Minibinder swaps against a tRNA modification protein

The starting design is an 88-residue minibinder that rests two helices against a tRNA modification protein from Halapricum desulfuricans. All structures and binding outcomes here are computed predictions, and none comes from an experiment.

Target sequence: MTEAASEMDLDTLARVVTYQFGPDGAALFDDPDLEITRSTSGRPRQIIAPDGRLVTYSTTGRFTLGLAGGRRLHESLPHPDYRIVVGDESEPFVRDGKNVFAKFVREVDPNVRPGDEVLVTHHRGDLLAVGRAELPAGDMLDFETGMAVAVRDGAED

Starting binder: DEERELALQYYAQKLFKLMLKAGFPEKTQKKVFKAYKKVMKAEDEEESEEAAEELLKLLREVIKAAKEKGLGLDFSEIYDDIKEALFN

Here is the predicted structure of the unmutated complex.
Amino acid sequence: MTEAASEMDLDTLARVVTYQFGPDGAALFDDPDLEITRSTSGRPRQIIAPDGRLVTYSTTGRFTLGLAGGRRLHESLPHPDYRIVVGDESEPFVRDGKNVFAKFVREVDPNVRPGDEVLVTHHRGDLLAVGRAELPAGDMLDFETGMAVAVRDGAED
Amino acid sequence: DEERELALQYYAQKLFKLMLKAGFPEKTQKKVFKAYKKVMKAEDEEESEEAAEELLKLLREVIKAAKEKGLGLDFSEIYDDIKEALFN
């Protein structure tokens, strides 16, 4: 059950996204056609644009990314912010929704911490997926076998 | 079963890395990925065995081409890892 986002909703969403992703993240909600769903308590739950779900607002006070949201952040956030970079050997697997092993991480935003929502990108720049970091950035580059990103949704070619 | 799927993904990605370094064409990479996906999508034991055999047959062809490039040992090691993951 969706409804148009109110000005009060947009103010709340802007504060959360700025806290989570910095000021460049606010571009996520620069869309006149946003719709929301609500929890039973009335709190915004899903934020939906015409091109798909941007985010879900979790009970922890943070957003989880939908693929449409990831695409918008990919455009608005400067490299290397929130990015996990992989190569050609990972691309078809990641686009298919498979998780990212630390072994295949080529670069990572050094500020990434476990639980962060991240963008998995190709070294040429393309967005491959959105998901949740499972390791801090340093461990992603040092580990041979650990899970770096739990992929939520892969970006089709 | 989940451990097996993770092992298969891991070794398939190592194979892709070697194929890219060795200069295998994109269409060969797509064939390998398609065969890998068939293994992952198999719903019963007969389908699983057929998909596994198809993947291994394709990998033997890749190894033959890799030997012509002087890389046969590296690919043979990954073949053994994939075969073990498929059946153990």

The binder's first helix runs along the target's Asp88, Glu89, Ser90, Pro92 and Phe93 and reaches the stretch from Lys98 to Phe104. Its second helix meets the target's Pro92, Phe93 and Asp96. Every swap is made in the binder, and each mutant is built on and compared with the best design so far.

1. Q: Binder Lys14, in the first helix, just grazes target Phe104. Is the Lys14 to Glu mutant predicted to gain or lose affinity? A: It loses predicted affinity and is set aside. Glu14 lies against Phe104 and forms a salt bridge with target Lys103, so the contacts look favorable and do not explain the loss.

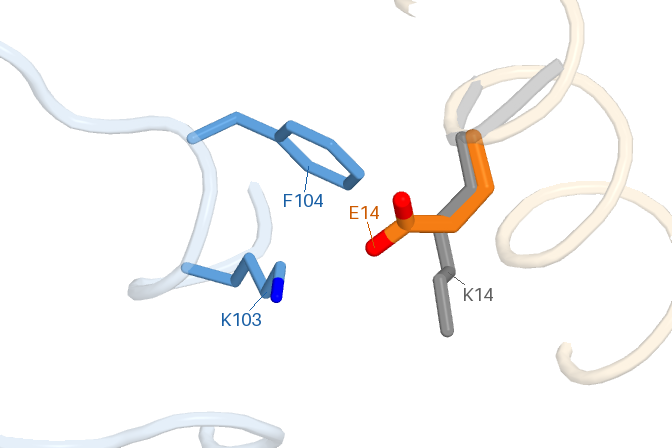
Lys14 to Glu beside target Lys103 and Phe104, with the old side chain gray, the new one orange and target residues blue. Dashes in these pictures mark polar contacts in a single prediction; the text counts only contacts that most of the models share.

2. Q: Binder Leu20, in the first helix, rests against target Asp88 and Glu89. Would Leu20 to Ile be expected to compromise the hold? A: No, the predicted hold tightens, and Ile20 is carried forward. It touches the same residues, so its branching near the backbone may simply fit this surface better.

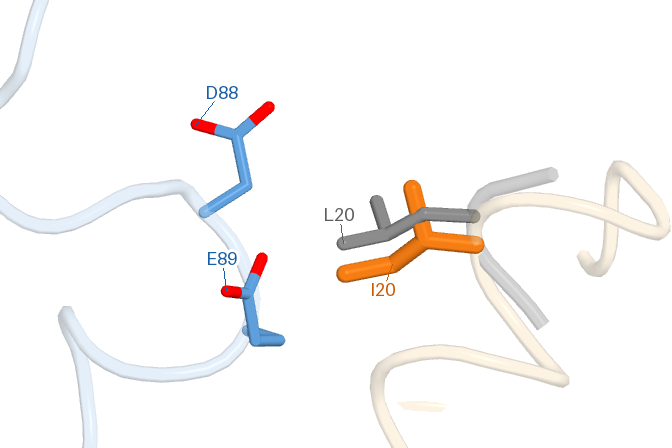
Leu20 to Ile beside target Asp88 and Glu89.

3. Q: Binder Phe33, in the second helix, covers target Pro92, Phe93 and Asp96. Is Phe33 to Met predicted to give the better binder? A: No, it is predicted far worse. Met33 keeps Pro92 and Phe93 but misses Asp96. Binder Gln9 gains contact with Phe93, while binder Phe16 leaves Pro92 and Lys37 loses its salt bridge to Asp96. A flexible chain may support this patch less well than a ring.

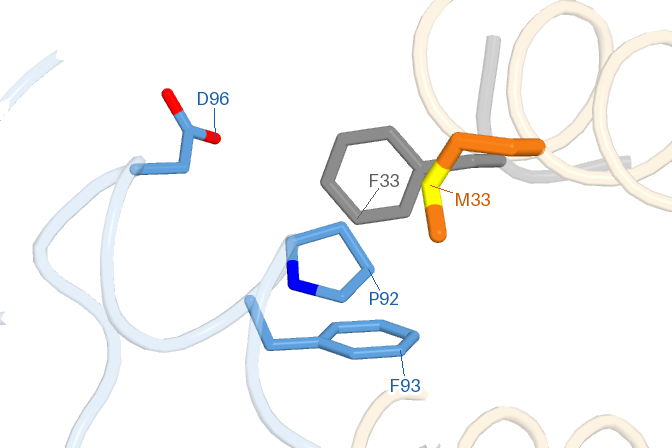
Phe33 to Met beside target Pro92, Phe93 and Asp96.

4. Q: Binder Lys37, in the second helix, touches target Asp96 and forms a salt bridge with it. If the budget covers only predicted improvements, does Lys37 to Glu qualify? A: It doesn't; predicted binding falls steeply. The mutant cannot be placed reliably on the target, probably because an attraction to Asp96 has become a repulsion.

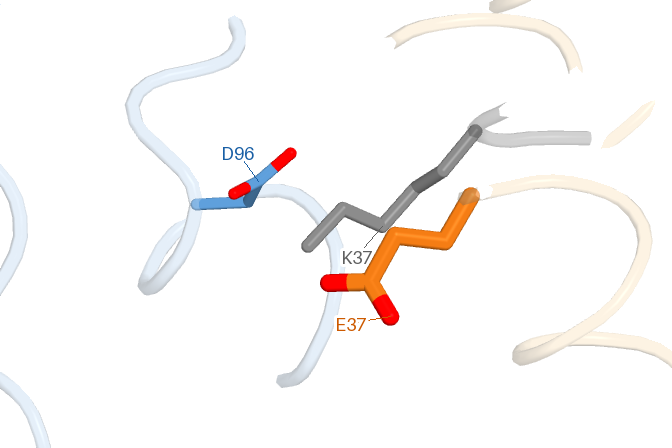
Lys37 to Glu with target Asp96.

5. Q: Binder Leu6, early in the first helix, leans on target Phe101. Is the Leu6 to Thr mutant predicted to bind more tightly than the best design so far? A: No, predicted binding is much weaker. Thr6 still touches Phe101, so the contacts leave the drop unexplained. Threonine's modest tendency to form helices might contribute.

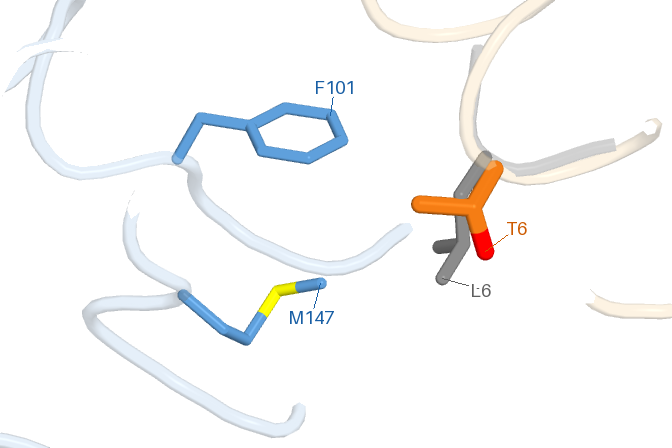
Leu6 to Thr near target Phe101 and Met147.

6. Q: Binder Ala12, in the first helix, sits against target Phe93, Phe33 covers Pro92, Phe93 and Asp96, and Lys37 pairs with Asp96. Do Ala12 to Lys, Phe33 to Tyr and Lys37 to Leu together reduce the predicted hold? A: Yes, greatly, and no dependable binding position emerges. Lys12 may crowd Phe93, and Leu37 cannot form a salt bridge, but the blame cannot be assigned to one swap.

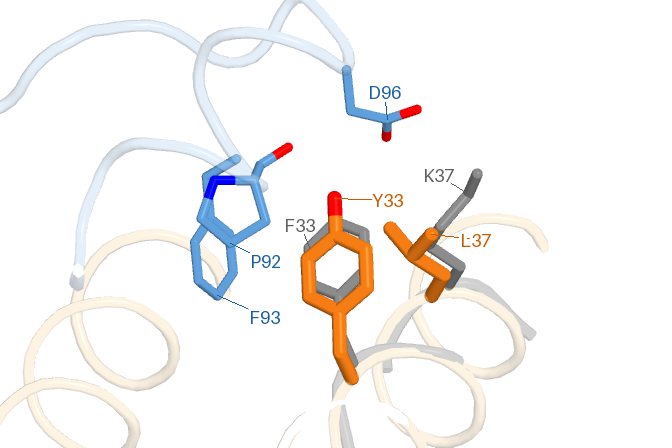
Phe33 to Tyr and Lys37 to Leu near target Pro92, Phe93 and Asp96, with the mutant laid onto the earlier design's pose.

7. Q: Binder Lys17, in the first helix, lies against target Glu89. Does Lys17 to Ala gain or lose predicted affinity? A: It gains, and Ala17 joins Ile20 in the best design so far. Alanine still touches Glu89. The lysine showed no salt bridge there, so a small, helix-favoring residue may provide the useful contact without a long chain to immobilize.

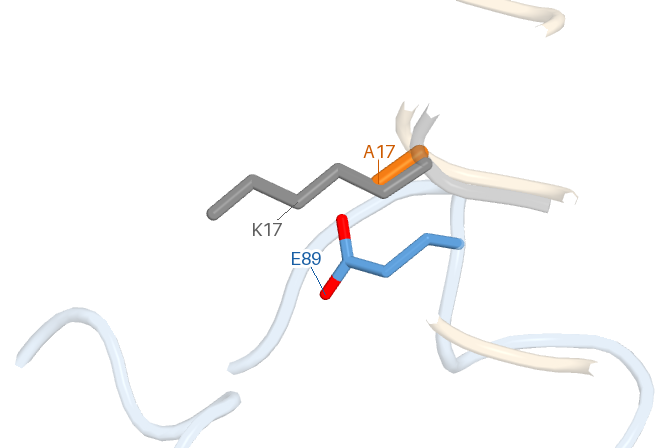
Lys17 to Ala beside target Glu89.

8. Q: In the binder's first helix, Tyr10 touches target Phe101, Lys103 and Phe104, and Ala12 touches Phe93. Gln13 hydrogen-bonds to target Ser90 while resting on Phe93 and Phe104. Would Tyr10 to Phe, Ala12 to Gly and Gln13 to Asp together be expected to compromise the hold? A: Yes, severely, and the modelled placement becomes uncertain. Glycine may loosen the helix and aspartate may sit poorly among aromatic rings, though these effects cannot be separated.

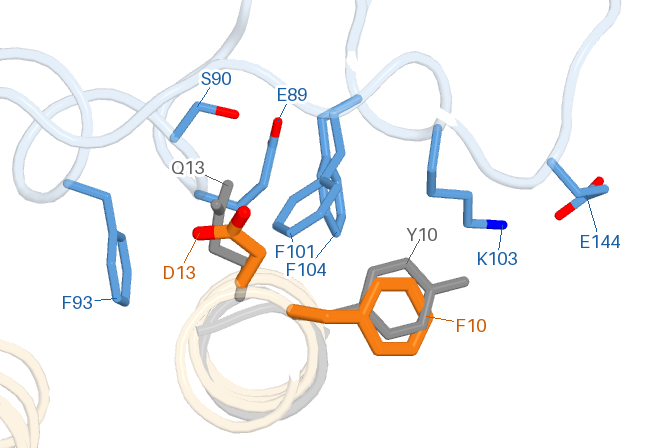
Gln13 to Asp and Tyr10 to Phe near target Ser90, Phe93, Phe101, Lys103 and Phe104, with the mutant laid onto the earlier design's pose.

9. Q: Binder Gln13 bonds to target Ser90 and nestles against Phe93 and Phe104. Is Gln13 to Ile on its own predicted to give the better binder? A: No, it is predicted far worse. Ile13 touches target Glu89, Phe93, Phe101 and Phe104 but cannot hydrogen-bond to Ser90. Broader nonpolar contact apparently does not replace that bond.

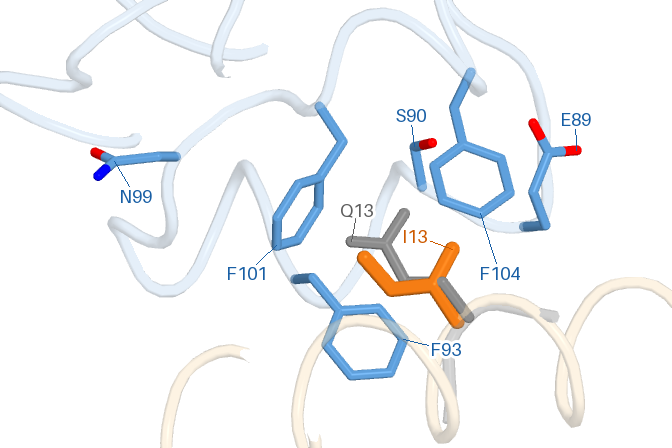
Gln13 to Ile among target Glu89, Ser90, Phe93, Phe101 and Phe104.

10. Q: Binder Phe33 spans target Pro92, Phe93 and Asp96. Does Phe33 to Ile qualify as a predicted improvement? A: It doesn't; predicted binding is about flat, and Phe33 stays. Ile33 keeps Pro92 and Phe93, and binder Gln13 gains a hydrogen bond to the backbone of target Glu89. That may offset the loss of binder Tyr10's contact with Phe104 and of Lys37's salt bridge. Evidently a ring is not essential here.

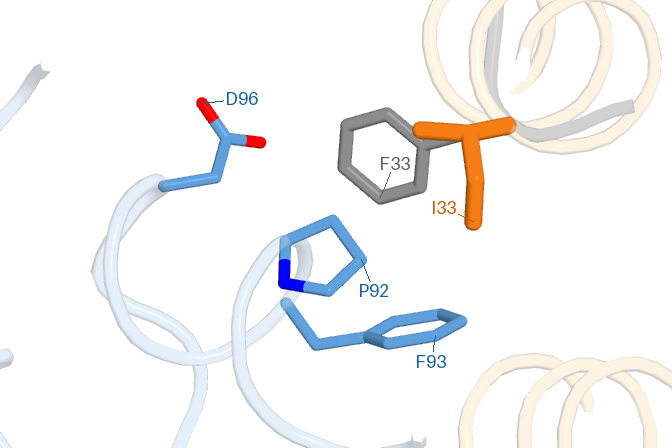
Phe33 to Ile beside target Pro92, Phe93 and Asp96.

11. Q: At the same patch of target Pro92, Phe93 and Asp96, is Phe33 to Leu predicted to bind more tightly than the best design so far? A: No, predicted binding is weaker. Leu33 touches only Pro92, and binder Lys37 parts from Asp96. Losing Phe93 may matter, but methionine kept it and fared worse still, so contacts only partly explain this position.

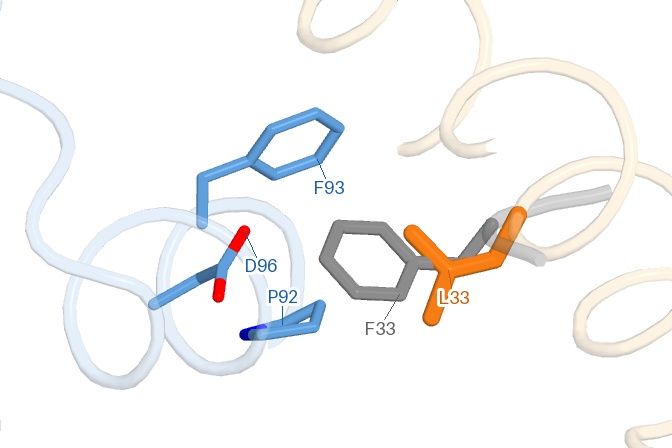
Phe33 to Leu beside target Pro92, Phe93 and Asp96.

12. Q: Binder Phe16, in the first helix, presses against target Glu89, Pro92 and Phe93. Does Phe16 to Leu reduce the predicted hold? A: Yes, by a wide margin. The binder settles in a different position, where Leu16 merely brushes target Arg15. The broad ring probably helps anchor the original arrangement.

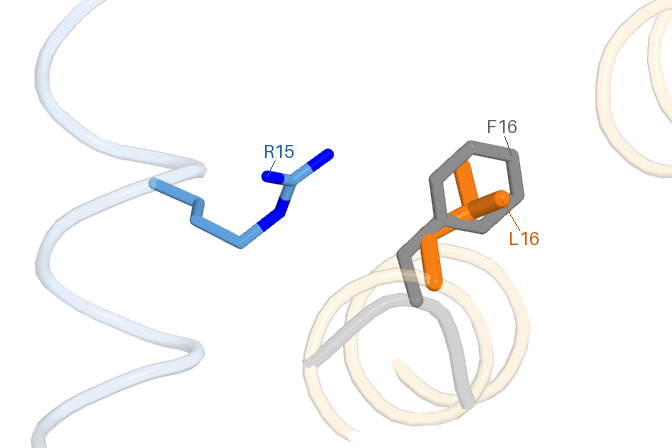
Phe16 to Leu near target Arg15, with the old binder laid onto the new pose.

13. Q: Binder Phe33 lies over target Pro92, Phe93 and Asp96. Does Phe33 to Tyr alone gain or lose predicted affinity? A: It loses. Tyr33 keeps those contacts and adds hydrogen bonds to Asp96 and the backbone of Pro92. The contacts do not account for the decline, though stripping water from the hydroxyl may cost more than the bonds repay.

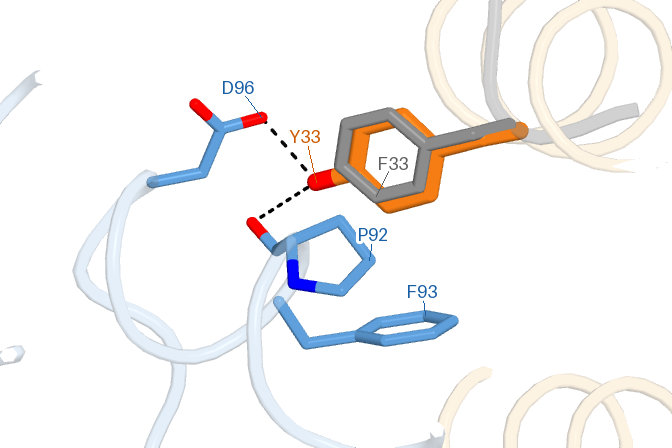
Phe33 to Tyr beside target Pro92, Phe93 and Asp96.

14. Q: Binder Gln13 links to target Ser90 alongside Phe93 and Phe104. Would Gln13 to Leu be expected to compromise the hold? A: Yes, badly. The modelled binder relocates, leaving Leu13 in faint contact with target Thr12, Val16 and Tyr57. As with isoleucine, the missing polar tip is a likely cause.

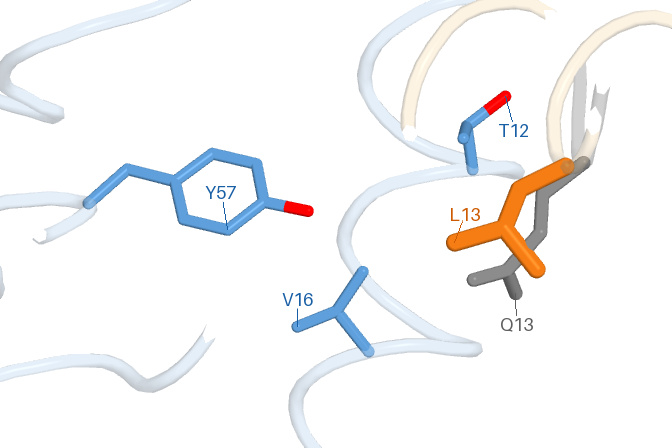
Gln13 to Leu near target Thr12, Val16 and Tyr57, with the old binder laid onto the new pose.

15. Q: Binder Ile20 meets target Asp88 and Glu89. Is Ile20 to Val predicted to give the better binder? A: No, it is predicted worse. Val20 keeps Asp88 but loses Glu89. Valine branches as isoleucine does but is a carbon smaller, suggesting that reach matters along with shape.

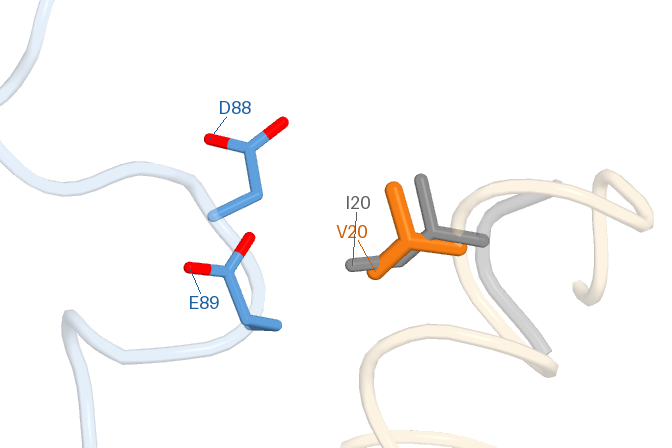
Ile20 to Val beside target Asp88 and Glu89.

16. Q: Binder Leu6 touches target Phe101, Tyr10 touches Phe101, Lys103 and Phe104, and Lys41, in the second helix, has no lasting target contact. Do Leu6 to Asp, Tyr10 to Ile and Lys41 to Arg together qualify as a predicted improvement? A: They do; predicted binding rises, and all three are carried forward. Asp6 stays on Phe101, Ile10 keeps Phe101 and Phe104, and Arg41 forms a salt bridge with target Asp96. Binder Lys14 now sits near the like-charged target Lys103. The new bridge may help, but no swap was tested alone.

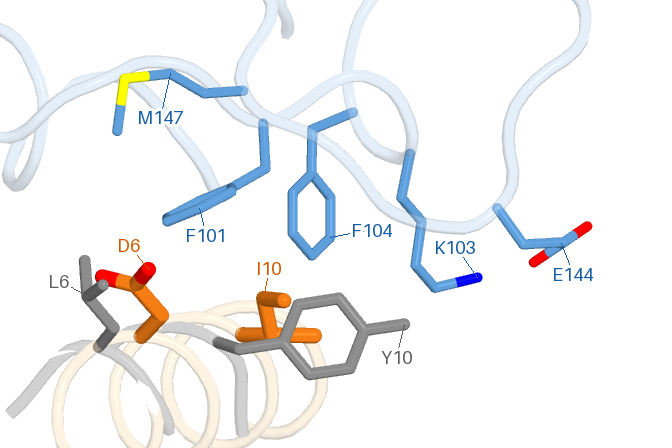
Tyr10 to Ile and Leu6 to Asp near target Phe101, Lys103 and Phe104.

17. Q: Binder Phe16 contacts target Glu89, Pro92 and Phe93, Ala17 contacts Glu89, and Phe33 contacts Pro92, Phe93 and Asp96. With Phe16 to Asn, Ala17 to Gln and Phe33 to Leu, is binding predicted to tighten? A: No, it is predicted to be far weaker. Asn16 hydrogen-bonds to the backbone of Glu89 but leaves Pro92 and Phe93. Gln17 touches Glu89 and Phe104, and Leu33 touches Pro92 and Phe93. Binder Gln13 and Lys37 gain contacts, while Tyr36 loses Phe93. Thinner aromatic cover may be the cause, though the swaps act together.

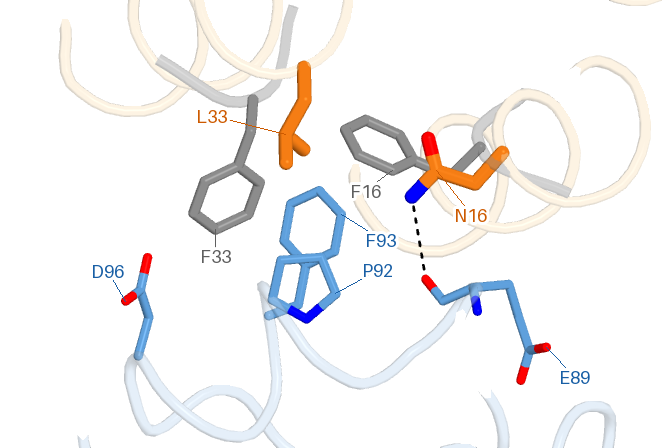
Phe16 to Asn and Phe33 to Leu near target Glu89, Pro92, Phe93 and Asp96.

18. Q: Binder Met40, in the second helix, makes no consistent contact with the target. Does Met40 to Ala reduce the predicted hold? A: No, it is about the same, and Met40 stays. Ala40 only skims target Lys98, suggesting that this position contributes little.

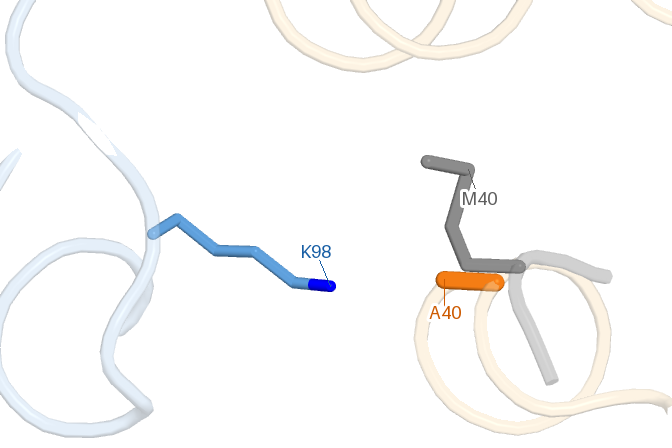
Met40 to Ala near target Lys98.

The best design overall is mutant 16, which carries Leu6 to Asp, Tyr10 to Ile, Lys17 to Ala, Leu20 to Ile and Lys41 to Arg. It is predicted to bind far better than the starting design, with a confidently modelled interface.

Final binder: DEEREDALQIYAQKLFALMIKAGFPEKTQKKVFKAYKKVMRAEDEEESEEAAEELLKLLREVIKAAKEKGLGLDFSEIYDDIKEALFN

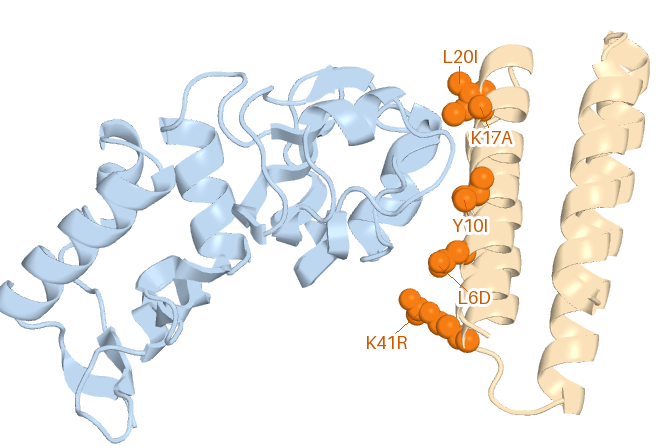
The final complex, with the target pale blue, the binder pale orange and the side chains that differ from the start as orange spheres.

The predictions favor a binder that surrounds target Pro92 and Phe93 with nonpolar side chains. Binder Phe16 and Phe33 cover both, with Ala12 and Tyr36 also against Phe93. Position 16 appears to need its ring, while position 33 accepts isoleucine about as well as phenylalanine. Binder Gln13 supplies the hydrogen bond to target Ser90, and positive side chains at 37 and 41 pair with target Asp96.

At the edges, the predictions favor a small Ala17 and the longer, branched Ile20 against target Glu89, with Ile20 also meeting Asp88. Binder Asp6 and Ile10 suit target Phe101, though they are supported only in combination with Arg41. The predictions argue against glutamate at 14 or 37, threonine at 6, nonpolar replacements at 13, leucine at 16, valine at 20, and methionine, leucine or tyrosine at 33. On this surface, an added hydrogen bond or salt bridge does not by itself ensure better predicted binding.